# Editing a nanobody against an HD domain-containing protein from Ekhidna

Target, the Ekhidna HD domain-containing protein: MDSSTIISRVKDYAIEVLSKKLPDNMTYHSINHTLDVVDSAEEIAAKQKIKGDDLEIIQIAAWFHDLGYAKGCENHEQNGANMAREFLSGLSYPPEKIEKIEGCIMATQIPQSPKNNLEKILCDADLMHLAHQDYFKKADLLHKEIETTKFCKIPENEWLRMNQEFLDKHCFFTEYARKNYEVAVKENLKKVRDRLKSWKKAKK

Starting nanobody, numbered sequentially along its chain: QLQLVESGGGLVQAGGSMRLSCAASGTTSAYITGWHRQAPGKQRELVAKIGDDNIDYDDSVKGRFTISRDNTKNTVYLQMNSLKVEDTAVYYCAALPGAYSPRDYWGQGTQVTVSS

Predicted structure:
Amino acid sequence: MDSSTIISRVKDYAIEVLSKKLPDNMTYHSINHTLDVVDSAEEIAAKQKIKGDDLEIIQIAAWFHDLGYAKGCENHEQNGANMAREFLSGLSYPPEKIEKIEGCIMATQIPQSPKNNLEKILCDADLMHLAHQDYFKKADLLHKEIETTKFCKIPENEWLRMNQEFLDKHCFFTEYARKNYEVAVKENLKKVRDRLKSWKKAKK
Amino acid sequence: QLQLVESGGGLVQAGGSMRLSCAASGTTSAYITGWHRQAPGKQRELVAKIGDDNIDYDDSVKGRFTISRDNTKNTVYLQMNSLKVEDTAVYYCAALPGAYSPRDYWGQGTQVTVSS
């Protein structure tokens, strides 16, 4: 089975799961997030000159990385890795490549722990929105998702403080992402800090 | 590094009371979300959740247990009254450790033993 055929089969399966089996309250971990991560992974891979089997591995891993949310939030990475193994084994996909795909999916668990270049690419792609202009739209979607899935309303100031710490401690793993996107992350961090200051003033 | 510290457990007679506390140390960004418990041979189960203005209790503890938050100390309490032998368990507090970590972070737990 050539690369374009396997990627098409994976894409069709992932879209089916995300559109029909994902809980309705997954406002951040939606099909749009997976599409964005696939796009970002392809961008980083291209700039890192990743080709052939390695590119295929990253693309498949990106499509599968959040499918495990269809089976629950707590172990979604492991569930996604298991779903990838089941689906790809059913296509007689090479076991050694399946192992690499599982490794990429598992590396996205926060705190991220990539052990090789492919894992670093997917990890950076998964958090690329930290550098984007629509950062706050995505953060608001995640805020609402956590409140509904955890049945726990988080006050705006605590949410801003959680985001401030995450952005402050975050560093991309790939040379491409570090060189091209770290400044934008710092700009969003400044905006988070400004909002936190404004919240304190509005309260008193 | 984040640590959740549960305290206040121990041995108590049925009908008695006990107060558990949970505090986060190592970071101030963690948000404590509530208490769970695990009796011998059973799965960990929810006891109480606390958010900004919402509280949820398991039916087995409603009217006997009260969860509360002290924002000045970043501490969450579980007041347990009218304790029953079936309340015997290890009690764990849970927190969200950061913005992009949907997995609950758990303390080491504190044993509560209710004797007849």

All structures and outcomes here are computed predictions, not laboratory measurements.

## 1. P102W, R103Y, D104R

In the binder's CDR3, Pro102 makes a backbone hydrogen bond to target Lys150, Arg103 contacts target Glu74, Glu77 and Gln109, and Asp104 salt-bridges to Lys150. What's the likely effect of these edits?

Result: Likely a loss in binding. Trp102 packs widely, including on target His29 and Tyr69, but Tyr103 only grazes target Ile110. Arg104 pairs with Glu74 while sitting near the positive Lys150. Losing the original salt bridges may outweigh the added packing.

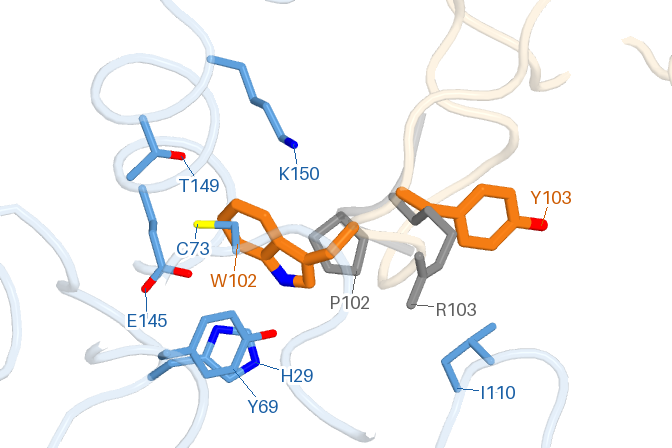
P102W and R103Y near target His29, Tyr69 and Ile110, with old side chains gray, new ones orange and target residues blue. Dashes in these pictures mark polar contacts in a single prediction; the text follows the consensus of the predictions, so the two can differ.

## 2. S29A, Y100M, R103H

Binder Ser29, in CDR1, hydrogen-bonds to target Glu165. In CDR3, Tyr100 hydrogen-bonds to target His129 amid Leu130, Leu142 and Phe166, while Arg103 pairs with target Glu77. How do these edits rate for binding?

Result: Very harmful, most likely. The model cannot place the binder reliably. All three edits remove polar contacts, so none can be blamed alone.

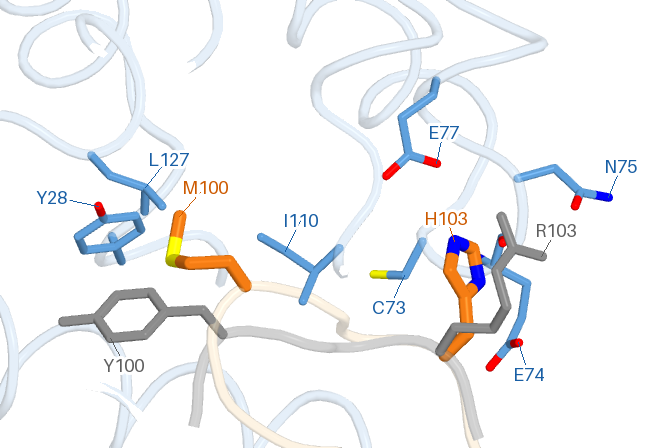
Y100M and R103H, overlaid on the earlier pose near target Glu74, Glu77 and Leu127.

## 3. D53L, L96I, A99P

Binder Asp53, in CDR2, brushes target Lys153. In CDR3, Leu96 rests on target Lys150, and Ala99 on target Trp159, Met162 and Asn163. Do these edits reduce binding?

Result: No, they increase predicted binding, and all three carry forward. Leu53 and Ile96 behave like their predecessors. Pro99 adds target Phe166, and binder Tyr100 now reaches target Ile110 and Leu127. Proline may fill this largely hydrophobic site while stiffening the loop, although its effect is not isolated.

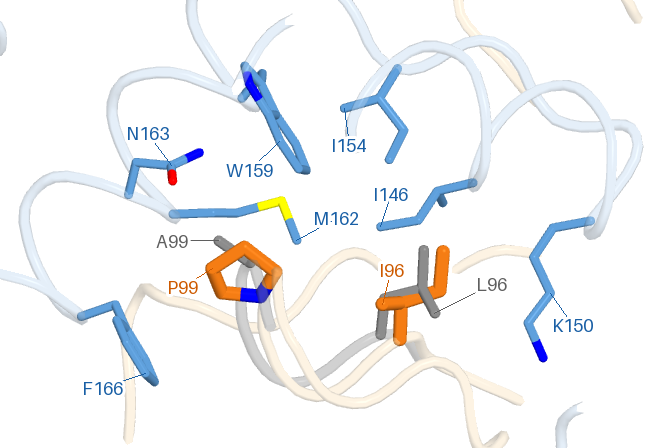
A99P and L96I with target Lys150, Trp159, Met162 and Phe166.

## 4. D52S, P99A

Binder Asp52, in CDR2, shares a backbone hydrogen bond with target Lys153 and touches Pro155. Binder Pro99 lies against target Trp159 and Phe166. How would you characterise the binding outcome?

Result: Greatly impaired binding is predicted. Ser52 keeps only a glancing contact with target Phe151, and Ala99 loses Phe166. Loosening two loops together may explain the drop.

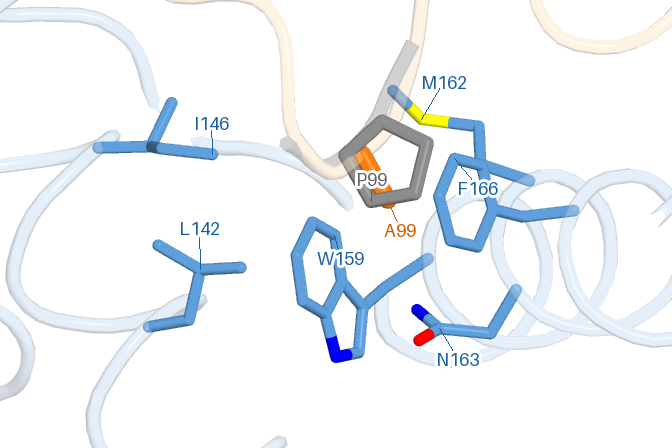
P99A with target Trp159, Met162, Asn163 and Phe166.

## 5. T33N, P99L, D104L

Binder Thr33, in CDR1, touches target Cys152. Binder Pro99 sits beside target Trp159, and binder Asp104 pairs with target Lys150. What's the likely effect?

Result: Likely a large loss in binding. No dependable complex emerges, leaving the cause uncertain. Leucine cannot supply proline's backbone constraint or aspartate's charge, and either could matter.

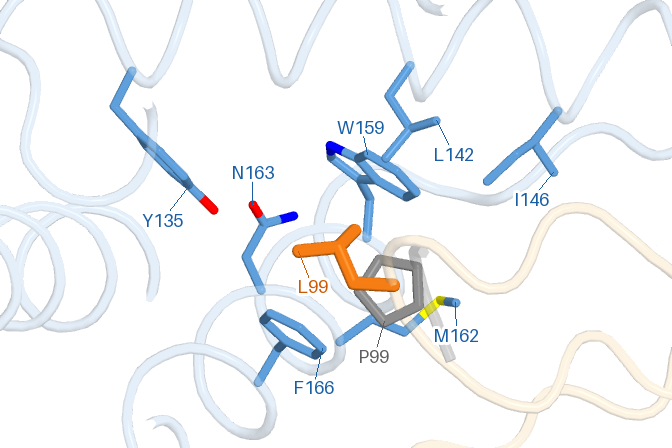
P99L with target Tyr135, Trp159 and Phe166.

## 6. S29D, S101R, R103S

Binder Ser29 contacts target Glu165. In CDR3, Ser101 skims target Ile110, and Arg103 engages target Glu74, Glu77 and Gln109. How do these edits rate for binding?

Result: Harmful, most likely. Asp29 moves to target Met162, and Arg101 packs against Ile110. Ser103 hydrogen-bonds to Glu74 but loses the Glu77 salt bridge, and binder Thr27 loses its bond to Glu165. The new packing apparently does not compensate.

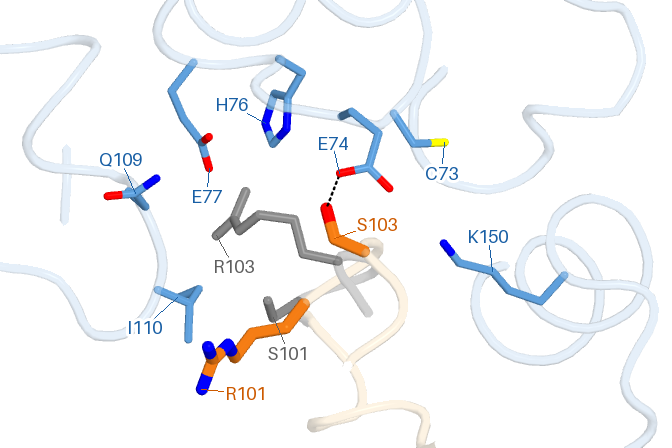
R103S and S101R with target Glu74, Glu77 and Ile110.

## 7. S29R, L53D, N54P

Binder Ser29 lies against target Glu165. In CDR2, Leu53 grazes target Lys153, and Asn54 hydrogen-bonds to the target backbone at Phe151 and Lys153. Do these edits reduce binding?

Result: No, predicted binding holds, though the edits are not kept. Arg29 salt-bridges to target Glu158 but approaches the positive Arg161 nearby. Asp53 and Pro54 make no lasting contact. Gains in CDR1 may offset losses in CDR2.

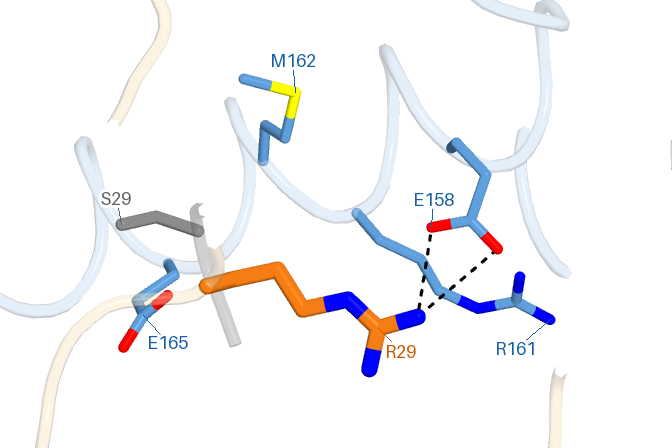
S29R with target Glu158, Arg161, Met162 and Glu165.

## 8. S101W, R103Y

Binder Ser101 hardly reaches target Ile110, while binder Arg103 contacts target Glu74, Glu77 and Gln109. How would you characterise the binding outcome?

Result: Essentially unchanged binding is predicted, so the best design so far stands. Trp101 covers target Ile110 and Pro111. Tyr103 rests on Glu74 and hydrogen-bonds to Gln109. The Glu77 salt bridge seems replaceable when other contacts form.

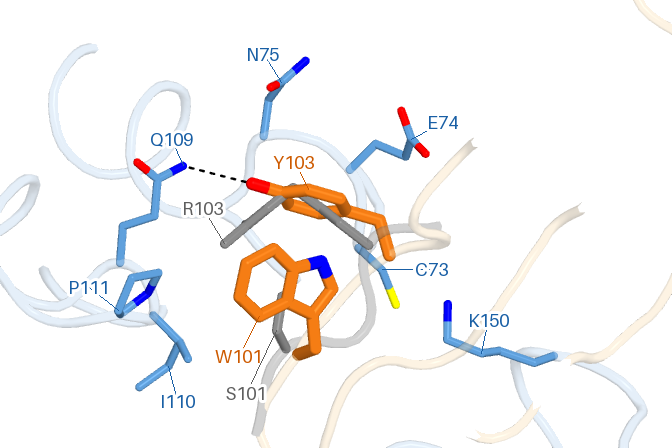
R103Y and S101W with target Glu74, Gln109, Ile110 and Pro111.

## 9. L53Y, Y100L, S101I

Binder Leu53 and Ser101 lightly touch target Lys153 and Ile110, respectively. Binder Tyr100 sits in a leucine-rich pocket, bonded to target His129. What's the likely effect?

Result: Likely a large loss in binding. The candidate has no trustworthy placement. Leucine lacks tyrosine's ring and hydroxyl, which makes Y100L a plausible cause, though the other edits may contribute.

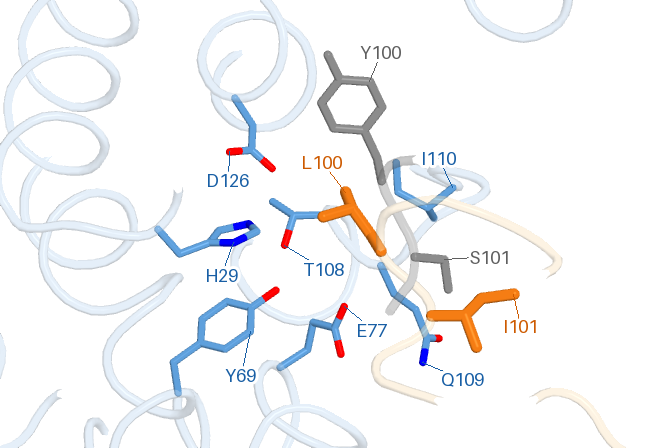
Y100L and S101I, overlaid on the earlier pose near target His29, Gln109 and Ile110.

## 10. P99L, R103I

Binder Pro99 meets target Trp159, Met162, Asn163 and Phe166. Binder Arg103 bonds to target Glu74 and Glu77. How do these edits rate for binding?

Result: Very harmful, most likely. Leu99 touches the same residues as proline, while Ile103 merely rests on Glu74. Since candidate 8 tolerates losing the arginine, proline's shape or rigidity may matter here, as may isoleucine's lack of a polar group.

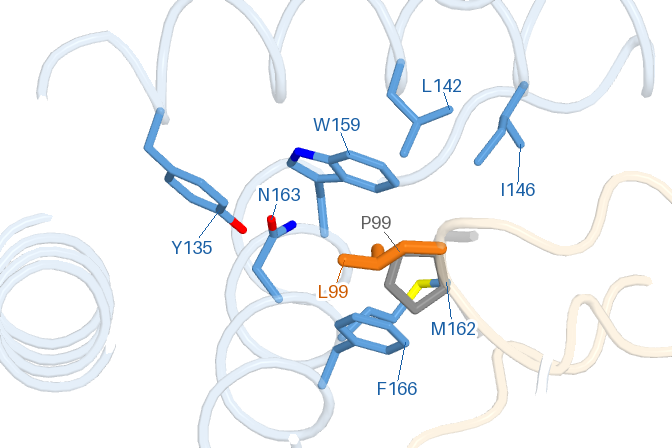
P99L with target Trp159, Met162, Asn163 and Phe166.

## 11. D52Y, P99V, R103N

Binder Asp52 bonds to the backbone of target Lys153. In CDR3, Pro99 abuts target Trp159, and Arg103 pairs with target Glu77. Do these edits reduce binding?

Result: Yes, they sharply reduce predicted binding. The binder's position is too uncertain to read contacts from. Branched valine may distort the loop that proline holds, but the edits cannot be separated.

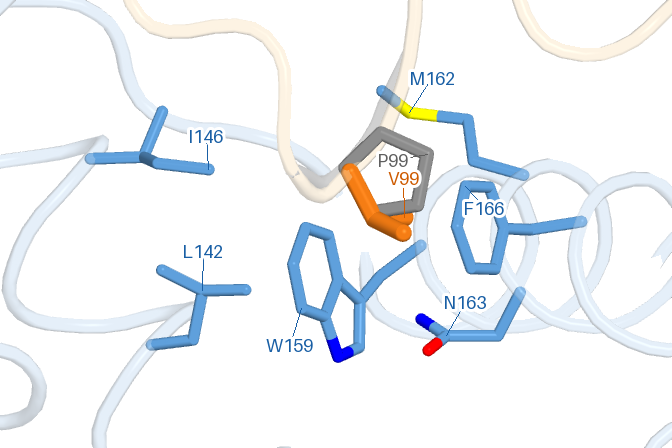
P99V with target Leu142, Trp159 and Phe166.

## 12. Y31F, D104P

Binder Tyr31, in CDR1, spans target Cys152, Ile154, Pro155, Glu158 and Met162. Binder Asp104 salt-bridges to target Lys150. How would you characterise the binding outcome?

Result: Impaired binding is predicted. Phe31 loses Glu158 and Met162, and Pro104 trades the salt bridge for packing against target Glu74. The missing hydroxyl, the missing charge or both may be responsible.

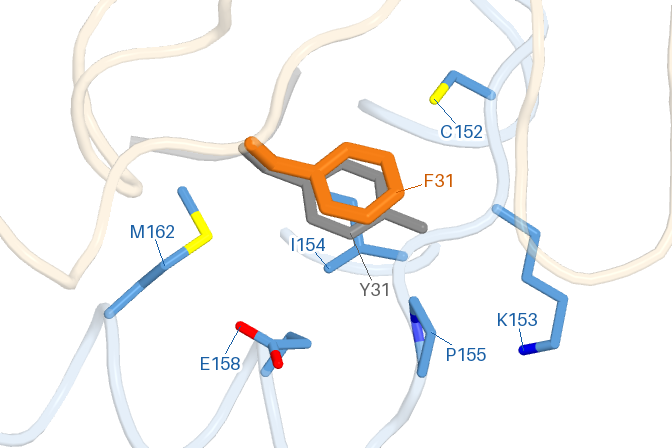
Y31F with target Cys152, Ile154, Pro155 and Glu158.

## 13. D52Y, Y100M, R103Y

Binder Asp52, Tyr100 and Arg103 hydrogen-bond to target Lys153, His129 and Glu74, respectively. What's the likely effect of replacing them?

Result: Likely a large loss in binding. As in candidates 2 and 9, which also replace Tyr100, no convincing bound arrangement appears. Flexible methionine is probably a poor substitute for a ring that both packs and hydrogen-bonds.

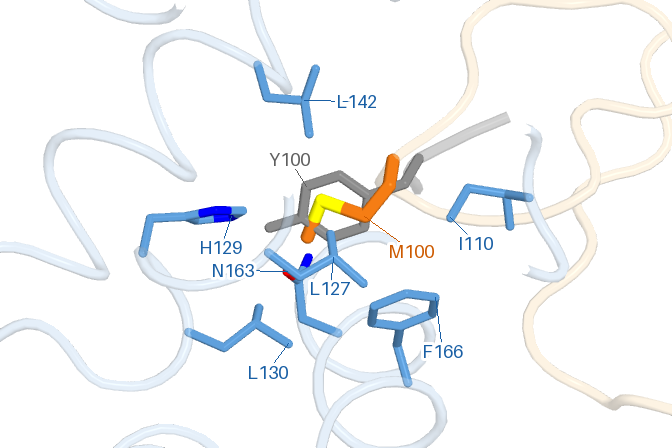
Y100M with target Leu127, His129, Leu130 and Phe166.

## 14. Y31K, K49D, P102Y

Binder Tyr31 lies across target Ile154 and Pro155. Binder Lys49, in CDR2, and the backbone of binder Pro102 both hydrogen-bond to target Lys150. How do these edits rate for binding?

Result: Very harmful, most likely. The model settles on no reliable complex, so contacts cannot explain this. Lost aromatic packing at 31, reversed charge at 49 and added bulk at 102 are all possible causes.

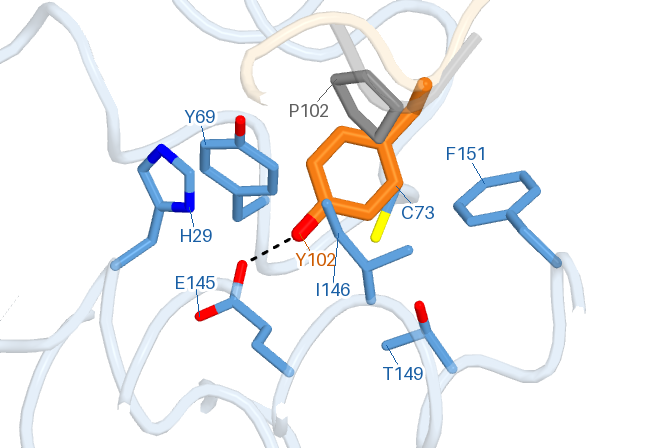
P102Y with target His29, Tyr69 and Ile146.

## 15. I96M, P99S, D104I

Binder Ile96 and Asp104 meet target Lys150 through packing and charge, respectively, while binder Pro99 touches target Trp159 and Phe166. Do these edits reduce binding?

Result: Yes, a steep reduction is expected. The bound geometry is unresolved. Serine is polar and more flexible than proline, and Ile104 cannot form a salt bridge, so CDR3 may lose both shape and anchorage.

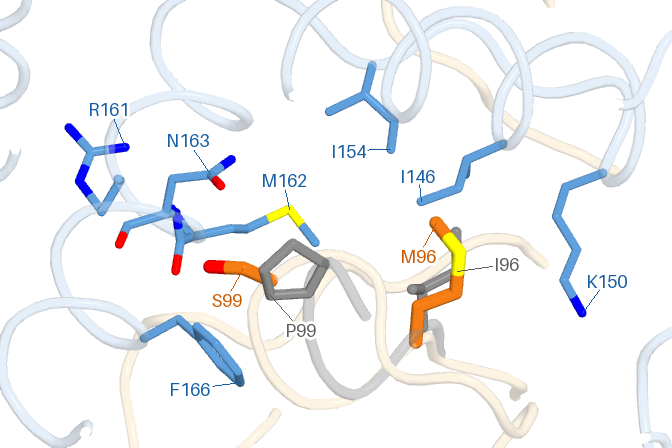
P99S and I96M, overlaid on the earlier pose near target Lys150, Met162 and Phe166.

## 16. T28D, D52S, P99A

Binder Thr28, in CDR1, hydrogen-bonds to target Glu165. Binder Asp52 and Pro99 contact target Lys153 and Phe166, respectively. How would you characterise the binding outcome?

Result: Greatly impaired binding is predicted. Asp28 scarcely touches the like-charged Glu165, and Ala99 again loses Phe166. Ser52 keeps the backbone bond it loses in candidate 4, which hints that removing proline matters in both candidates.

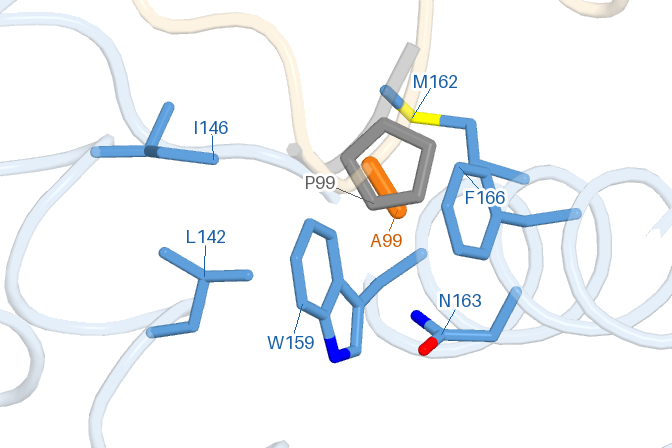
P99A with target Ile146, Trp159 and Phe166.

## 17. S101D, P102T

Binder Ser101 brushes target Ile110, and binder Pro102 bonds to target Lys150 through its backbone. What's the likely effect?

Result: Likely a large gain in binding, and both edits carry forward. Asp101 packs against Ile110. Thr102 keeps the Lys150 bond and adds packing and a hydrogen bond with target Tyr69, which may suit a small polar side chain.

The binder also shifts, with its residues 27 to 29 giving up contacts to target Glu165 and its Tyr31 gaining a hydrogen bond to target Glu158. Either edit, or the new seating, could drive the gain.

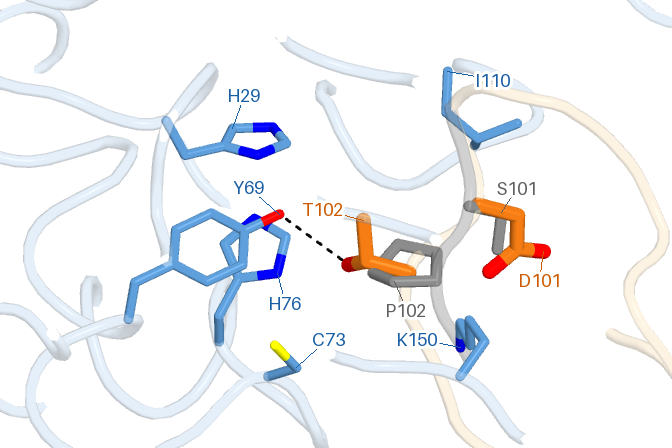
P102T and S101D with target Tyr69, Ile110 and Lys150.

## 18. Y31S, D52Y, G98N

In the shifted pose, binder Tyr31 hydrogen-bonds to target Glu158. Binder Asp52 salt-bridges to target Arg161 but lies near the negative Glu165. Gly98, in CDR3, skims target Met162. How do these edits rate for binding?

Result: Beneficial, most likely, and all three are kept. Ser31 touches only Met162, and Asn98 reaches target Phe166. Tyr52 retains a backbone bond to Glu158 and lies across Arg161, Met162 and Glu165, plausibly replacing charge repulsion with packing. D52Y also appears in candidates 11 and 13, but there it precedes the shift and accompanies the loss of binder Pro99 or Tyr100.

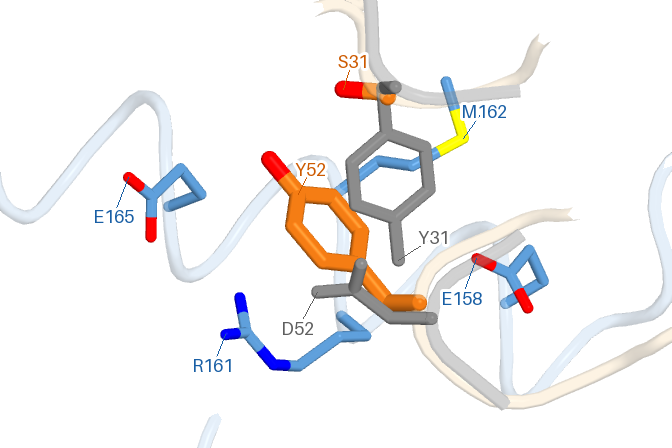
D52Y and Y31S with target Glu158, Arg161, Met162 and Glu165.

## What the predictions favor

Candidate 18 is the best overall, with far better predicted binding than the start. It carries Y31S, D52Y, D53L, L96I, G98N, A99P, S101D and P102T.

Final sequence: QLQLVESGGGLVQAGGSMRLSCAASGTTSASITGWHRQAPGKQRELVAKIGYLNIDYDDSVKGRFTISRDNTKNTVYLQMNSLKVEDTAVYYCAAIPNPYDTRDYWGQGTQVTVSS

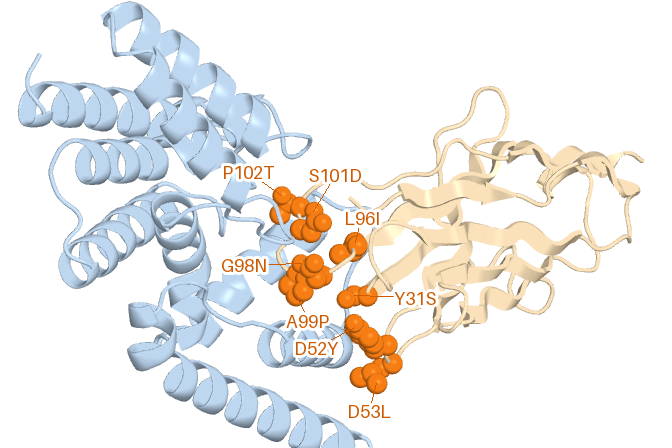
The final complex, with the target pale blue, the binder pale orange and side chains that differ from the start as orange spheres.

The predictions favor a CDR3 built around Pro99 and Tyr100. Compact, rigid proline fits against target Trp159, Met162 and Phe166, while tyrosine packs among target leucines and hydrogen-bonds to target His129. Every candidate replacing either fares far worse, although always alongside other edits.

Further along the loop, they favor Asp101 together with a small hydrogen-bonding residue at 102, facing target Tyr69, and an acid at 104 for target Lys150. Position 103 appears to accept arginine or, alongside Trp101, tyrosine.

In the final pose, they favor an aromatic residue at binder position 52 against the target helix bearing Arg161, accompanied by binder Ser31 and Asn98. Binder Ile32, Ala94 and Ile96 join framework His36, Leu46 and Trp106 around target Phe151, although no candidate tests that cluster in this pose.

The changes to avoid, on these predictions, are replacing binder Pro99 or Tyr100, removing the negative charge at 104 and, more tentatively, placing a bulky aromatic at 102.